The starting design was an antibody Fv directed at an MFS transporter from Actinomycetes, of which the target sequence may be a single domain. Every structure and binding outcome described here came from computation, and none from experiment.

Target: MHWPAPVMVLDPSASTGPVLVTVEYRVPADHADAFTDAMEAVGRSRLRTGALRWDLFRDGSQPDTYLEVFAVAPWEEHERQHSGRLTGYDRSAEEKARSLLDPGHPFKVSHYLPARRNSG

Starting design: VH: QVQLQQSGAELAKPGASVNLSCKASGYTFTDHAIHWVKQRPGQGLEWIGYIYPKDGSTSYNQQFKDKATLTADKSSSTAYMQLSRLTYEDSSVYYCARQGVFSDDDDEAHHVWGTGTTVTVSS VL: DVLMTQIPLSLPVSLGDQASISCRSSQNLVYSNGKNYLEWYLQKPGQSPKLLIYKASNRASGVPDRFSGSGSGTDFTLKISRVEAEDLGVYYCFQTFHYPRTFGSGTKLEIK

A model of the two together, with the target as the first chain:
Amino acid sequence: MHWPAPVMVLDPSASTGPVLVTVEYRVPADHADAFTDAMEAVGRSRLRTGALRWDLFRDGSQPDTYLEVFAVAPWEEHERQHSGRLTGYDRSAEEKARSLLDPGHPFKVSHYLPARRNSG
Amino acid sequence: QVQLQQSGAELAKPGASVNLSCKASGYTFTDHAIHWVKQRPGQGLEWIGYIYPKDGSTSYNQQFKDKATLTADKSSSTAYMQLSRLTYEDSSVYYCARQGVFSDDDDEAHHVWGTGTTVTVSS
Amino acid sequence: DVLMTQIPLSLPVSLGDQASISCRSSQNLVYSNGKNYLEWYLQKPGQSPKLLIYKASNRASGVPDRFSGSGSGTDFTLKISRVEAEDLGVYYCFQTFHYPRTFGSGTKLEIK
């Protein structure tokens, strides 16, 4: 697993739509290019292992803050992505990206479920 | 207990290089960044940069990018700063400091500073 | 670079007085988690700096409760409710959000 198991208040198994995953990073200014390069490999890994799309953005008001955004199929598929599809190359790409972060600001993972609940 | 023991005073000539050491004890060296700070006599503090000993990654204040080189030796739990092409303006006290860990349990967030190394550049 | 402005630069006091030191950042120090990445340090003569306050308002371990930090965004204050002799020295604010990290110019707390 690349990050701690999420604390979920809502039941993700009750959703039929995609889960949006965001990862917020603080990156020292002199790591910007290296981090972006490393994250391209991370993005390819996410797409290879089931993400429906992937993007990386910078916060326009806090330029050293980055947001990785990707959508995955329902929660059970997202859990499988975390548990077993990664190669040694994929793990190395994530380790490289993590090494470039500000050590005083750990990355933060959020999961967003579709706003509408399943119809009964 | 967490301690950062810094090397002794350095006397150097302009143009030379010096290597300052910061030996850590009382914690897992690879788990915390080591920061370096400059203080000119009777003046304020300037942040130089940090090294994360786990993988050797560094970040520098642009003002010091061509002046300071940060390294770490995991086997001896020692961080190093090399100052190159010394000038009289490099005469200062240099501190190392361990960055604390910020978590939901903030009572473990302790920043620890070394005792400082005085560098004097004179001809 | 983010400029950290401290006022006053020198603060003469009598023991037992309240002291108040201001720090203004040229840029916002609030992160998306709602926390202000601002620290306060005390440096006594001949010693290394010692952390007093982190995240603007949290006292570091072992720091007496006569020290308090407040403020948010760009304006921060350190207060000492009753100055003791051991509190004398130079106080620095330090921002850890923007790169490079930057210190204030310092406030010397001294006896009248």

Numbering runs sequentially along each chain. Antibody residues are marked heavy or light, and unmarked residues belong to the target.

Heavy CDR-H2 lay along two helical patches, hydrogen bonding to D30, H31 and S99, while heavy Y50 rested against P28 and P103. Light CDR-L1 met the strand residues E24 and R26 and the loop residue H105. In CDR-L3, light F97 lay against R26 and Q62, and light Y99 and light R101 both engaged D102.

## Candidate 1: light T96I

With light T96I in CDR-L3, predicted affinity increased. The threonine had only grazed H105, and the isoleucine made no lasting target contact. Nearby, however, light Y99 gained packing on A29 and a backbone hydrogen bond to D64, suggesting that the larger hydrophobic side chain helped seat the loop. This candidate became the incumbent.

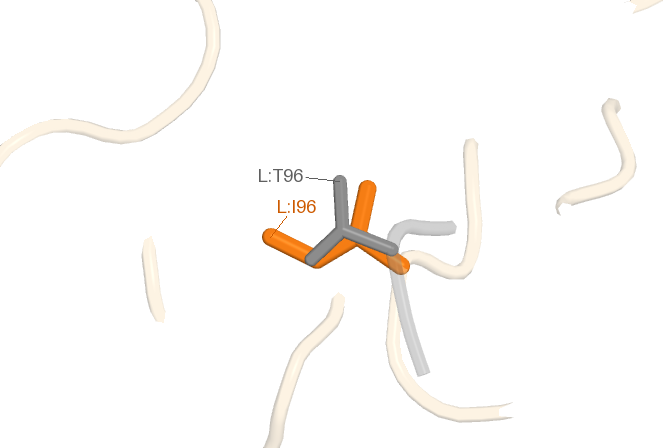
Light T96I, with no target residue near enough to draw; close-ups show the old side chain in gray, the new in orange and target residues in blue. Throughout, dashed lines are the polar contacts of just the one model drawn; the discussion ignores those that don't recur across predictions.

## Candidate 2: heavy Y50M, heavy S59I, light Y31E

Combining heavy Y50M, heavy S59I and light Y31E sharply decreased predicted affinity, and no reliable pose emerged. The swaps removed a ring lying on P28 and P103, a hydroxyl bonded to D30, and another ring lying on E24, R26 and H105. Any of these losses could have contributed.

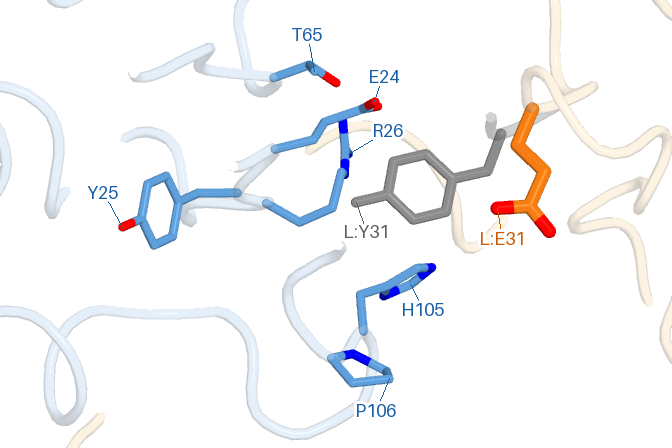
Light Y31E laid onto the incumbent's pose, near E24, R26 and H105.

## Candidate 3: heavy V101I

Heavy V101I, in CDR-H3, left predicted affinity essentially unchanged. The valine had no stable contact, and the isoleucine merely brushed G104 and P106, apparently too lightly to matter. The valine stayed.

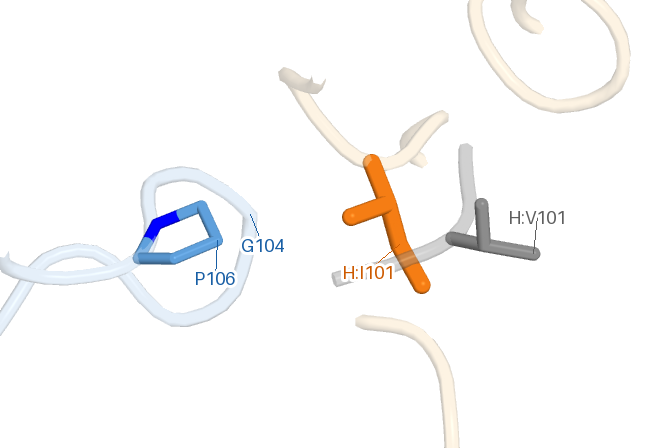
Heavy V101I beside G104 and P106.

## Candidate 4: heavy F102N

Heavy F102N, one position along, was computed to be strongly unfavorable. The phenylalanine had covered G104 and H105, and without it the complex could not be placed confidently. Glycine leaves backbone exposed for a flat ring to lie on, a role that a small polar amide probably could not fill.

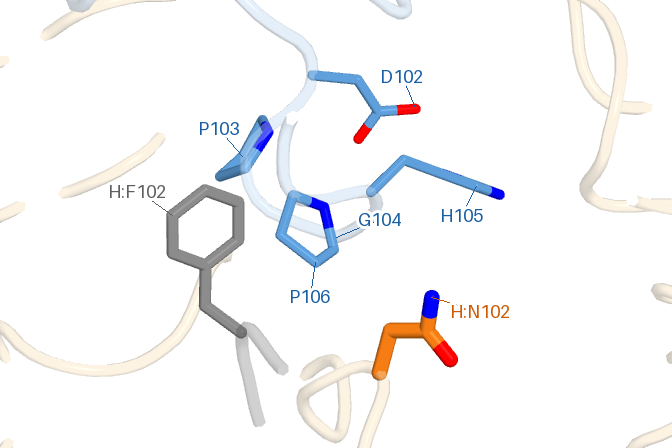
Heavy F102N overlaid on the incumbent's pose, by G104 and H105.

## Candidate 5: heavy A33P, light Y31D, light Y99H

Heavy A33P, light Y31D and light Y99H together increased predicted affinity. In CDR-H1, the proline packed against P103, which alanine had scarcely reached. The aspartate gave up the tyrosine's contacts with E24, R26 and H105. The histidine kept P28 and A29 and added D30, but released D64 and D102.

Elsewhere, heavy D55 bonded to S99, heavy Q99 bonded to the P103 backbone and heavy S59 met H31, while heavy F102 left H105. A closer fit around P103 may have helped, though no swap could be credited individually. All three entered the new incumbent.

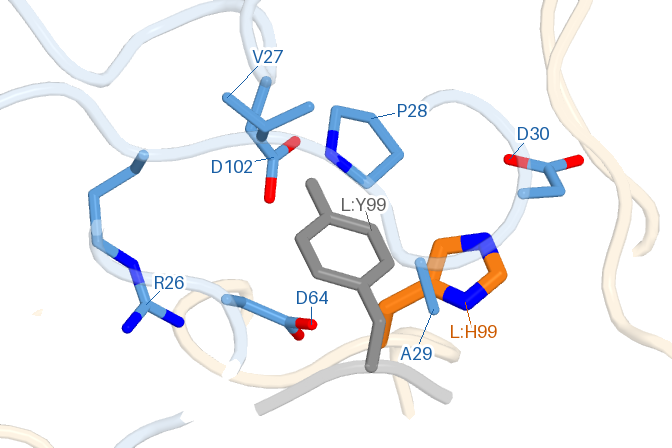
Light Y99H among P28, A29, D30, D64 and D102.

## Candidate 6: heavy T58H, heavy S59K, light R101L

Predicted affinity decreased steeply with heavy T58H, heavy S59K and light R101L, leaving no trustworthy pose. Heavy T58 had bonded to H31 through its backbone, heavy S59 to D30, and light R101 to D102 and the P103 backbone. Lysine might seem suited to D30, but could have been too long for a spot where serine already touched P28 and H31. The cause was not isolated.

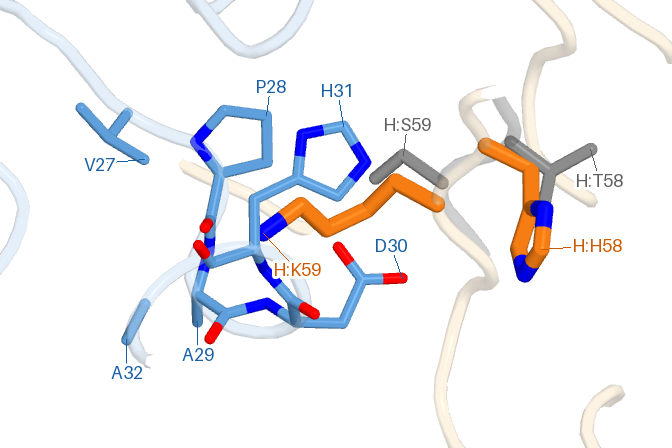
Heavy S59K and heavy T58H set onto the incumbent's pose, near P28, D30 and H31.

## Candidate 7: heavy T28N

The CDR-H1 swap heavy T28N was computed to be neutral. Neither polar side chain held any contact with the target, and the incumbent stood.

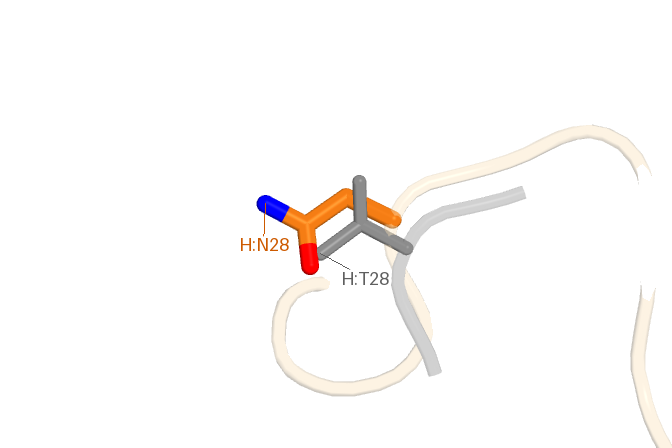
Heavy T28N, with no target residue within drawing range.

## Candidate 8: light F97H

Light F97H proved unfavorable in the computation. The backbone hydrogen bond to R26 survived, but packing on R26, Q62 and H105 gave way to hydrogen bonds with R26 and H105. Light H99 also slipped off P28 and A29, and heavy Y50 replaced heavy S59 against H31. The new polar bonds seemingly did not repay the loss of a broad nonpolar face.

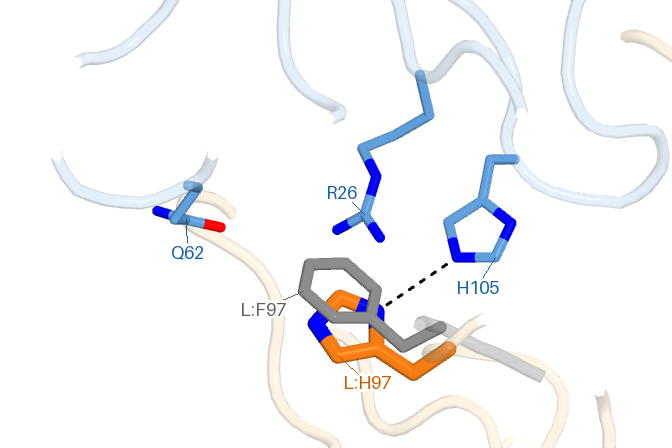
Light F97H with R26, Q62 and H105.

## Candidate 9: light R101H

After light R101H, predicted affinity held about level. The arginine's salt bridge with D102 and bond to the P103 backbone dwindled to a faint touch on D102. Heavy D55 and heavy Q99 lost their hydrogen bonds too. The contacts did not explain this tolerance, but the salt bridge appeared dispensable. The incumbent kept its arginine.

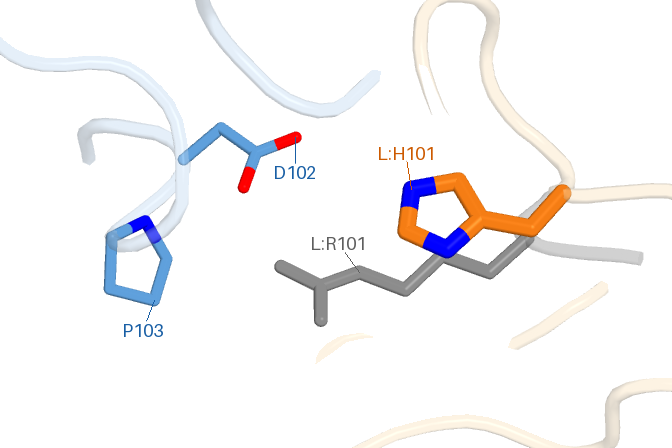
Light R101H next to D102 and P103.

## Candidate 10: heavy Y50A

Heavy Y50A decreased predicted affinity. The tyrosine had spanned P28 and P103 and bonded to the L101 backbone, whereas alanine hardly reached P103. The pose moved, bringing heavy S57 onto S99 and heavy Q99 onto G104 but breaking CDR-H2 hydrogen bonds to S99, H31 and D30. The ring therefore seemed to hold its whole loop in register.

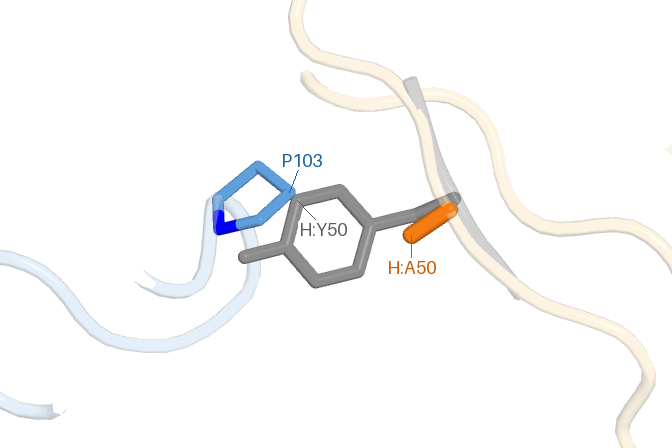
Heavy Y50A near P103, with the earlier binder laid onto the new pose.

## Candidate 11: light F97L

Predicted affinity also decreased with light F97L. Leucine preserved the backbone bond and packing at R26 but did not reach Q62 or H105. Since histidine had also fallen short, the site appeared to need both the breadth and the nonpolar character of phenylalanine.

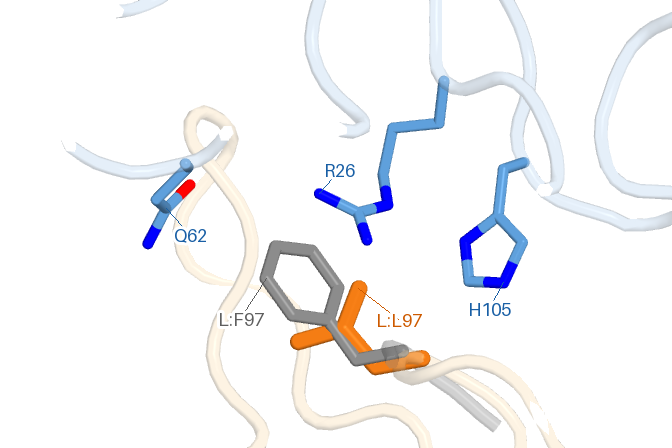
Light F97L facing R26, Q62 and H105.

## Candidate 12: heavy Y50I, light S32N, light F97A

The trio of heavy Y50I, light S32N and light F97A was computed to be highly unfavorable, with no dependable pose. It removed two rings whose separate replacement had already been costly, which plausibly accounted for the result. The effect of changing light S32, a hydrogen-bond partner of E24, could not be separated.

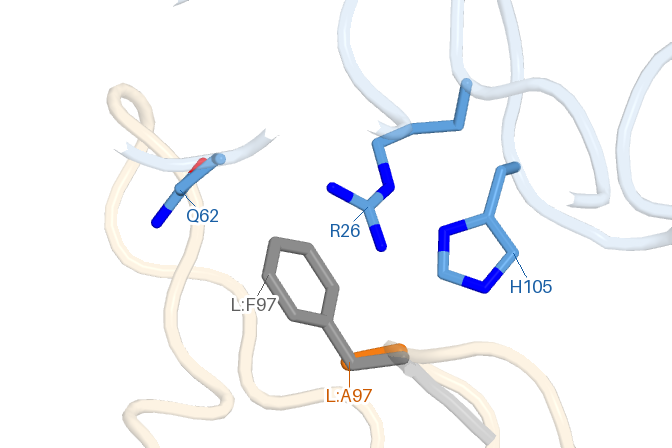
Light F97A superposed on the incumbent's pose, by R26, Q62 and H105.

## Candidate 13: heavy S57V

Heavy S57V, in CDR-H2, was computed to be favorable. Serine had skimmed S99 and L100, and valine skimmed H31 as well. Such light contacts explained little, though valine may have buried a little more nonpolar surface between the helical patches or stiffened the loop. The candidate became the incumbent.

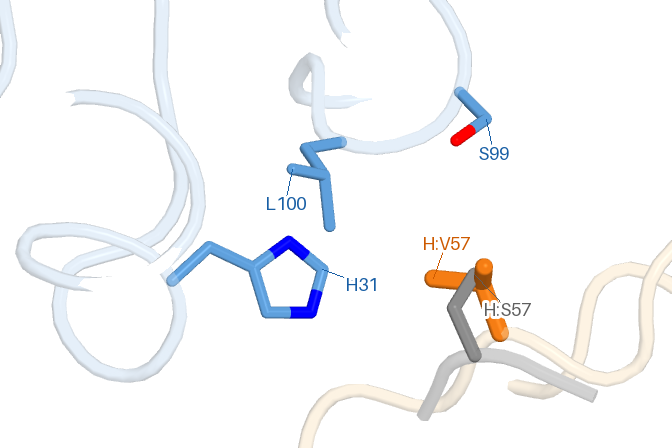
Heavy S57V near H31, S99 and L100.

## Candidate 14: heavy D107Y, light H99Q, light R101Y

Heavy D107Y, light H99Q and light R101Y jointly decreased predicted affinity. Heavy position 107 made no steady contact in either form. The glutamine retained P28 but lost A29 and D30, and light Y101 traded the salt bridge and P103 bond for packing on D102 and hydrogen bonds to D102 and the G104 backbone.

Heavy Y52 gained S99 and heavy D55 paired with K96, but heavy Y60 lost its backbone bond to D30. A looser hold around D30 was one possible cause, attributable to no single swap.

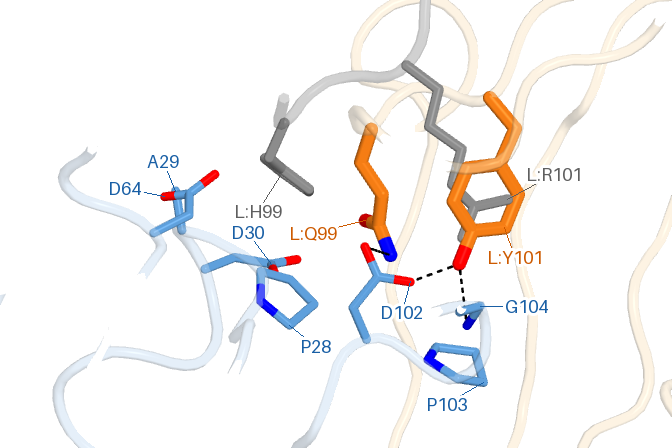
Light H99Q and light R101Y amid P28, A29, D30, D102 and G104.

## Candidate 15: light Y37R

In CDR-L1, light Y37R was computed to be unfavorable. Arginine still packed on H105 and added a bond to the G104 backbone, and heavy V57 settled against S99. Light N33, however, lost its hydrogen bond and packing with K108. The added positive charge may have been poorly suited to that lysine's neighborhood.

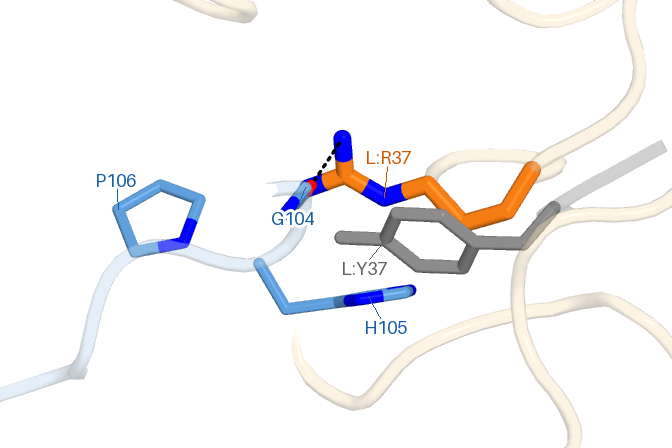
Light Y37R alongside G104, H105 and P106.

## Candidate 16: heavy Y50A

Tried again, now with heavy V57 present, heavy Y50A greatly decreased predicted affinity. With the tyrosine's packing on P103 and bond to the L101 backbone removed, no credible pose was found. This reinforced the reading of the tyrosine as an anchor.

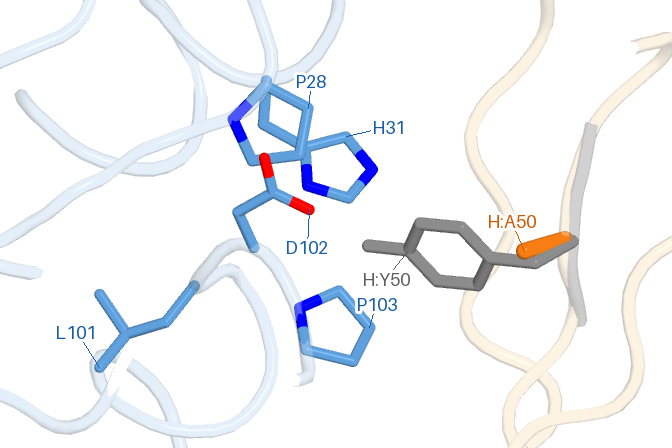
Heavy Y50A placed on the incumbent's pose, near P28, L101 and P103.

## Candidate 17: light N33D

Light N33D, in CDR-L1, made little difference to predicted affinity. Aspartate still lay against K108 but lost the asparagine's hydrogen bond. Meanwhile light D31 formed a salt bridge with K108 and light I96 packed on H105, so gains and losses may have cancelled. The swap was not kept.

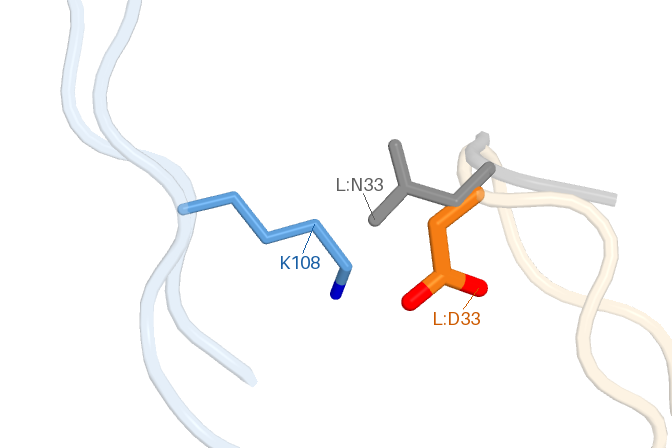
Light N33D beside K108.

## The final design

Candidate 13 was the best overall, carrying heavy A33P, heavy S57V, light Y31D, light T96I and light Y99H. Its predicted affinity was far above that of the start, and its interface was modelled with moderate confidence.

Final design: VH: QVQLQQSGAELAKPGASVNLSCKASGYTFTDHPIHWVKQRPGQGLEWIGYIYPKDGVTSYNQQFKDKATLTADKSSSTAYMQLSRLTYEDSSVYYCARQGVFSDDDDEAHHVWGTGTTVTVSS VL: DVLMTQIPLSLPVSLGDQASISCRSSQNLVDSNGKNYLEWYLQKPGQSPKLLIYKASNRASGVPDRFSGSGSGTDFTLKISRVEAEDLGVYYCFQIFHHPRTFGSGTKLEIK

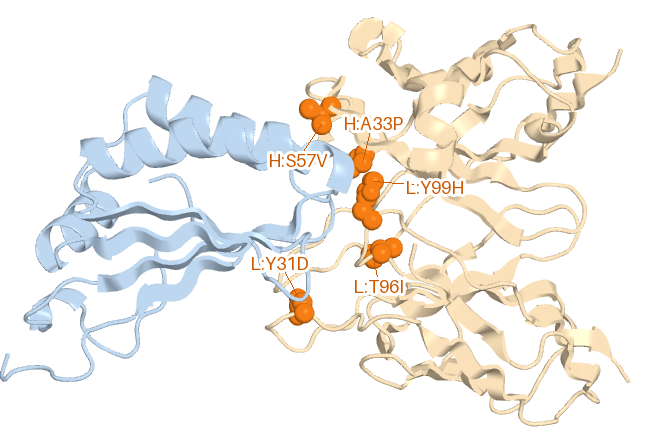
The final complex, with the target in pale blue, the binder in pale orange and side chains that differ from the start as orange spheres.

## What the target asked of a binder

The predictions favored aromatic cover of the target's loop from L101 to H105 and the adjoining R26. This meant tyrosine at heavy 50 against P103 and the L101 backbone, phenylalanine at heavy 102 over G104, phenylalanine at light 97 across R26, Q62 and H105, and tyrosine at light 37 against H105. Around these rings, the best design held D30, H31 and S99 through heavy D55, T58, S59 and Y60, and E24 and K108 through the small polar light S32 and N33.

Branched hydrophobic side chains were favored at light 96 and heavy 57, despite little direct side-chain contact. Proline at heavy 33, aspartate at light 31 and histidine at light 99 were supported only as a set, and light 101 accepted histidine as well as arginine. The predictions argued against shrinking the anchoring rings or trading them for polar or charged side chains, even where that added hydrogen bonds.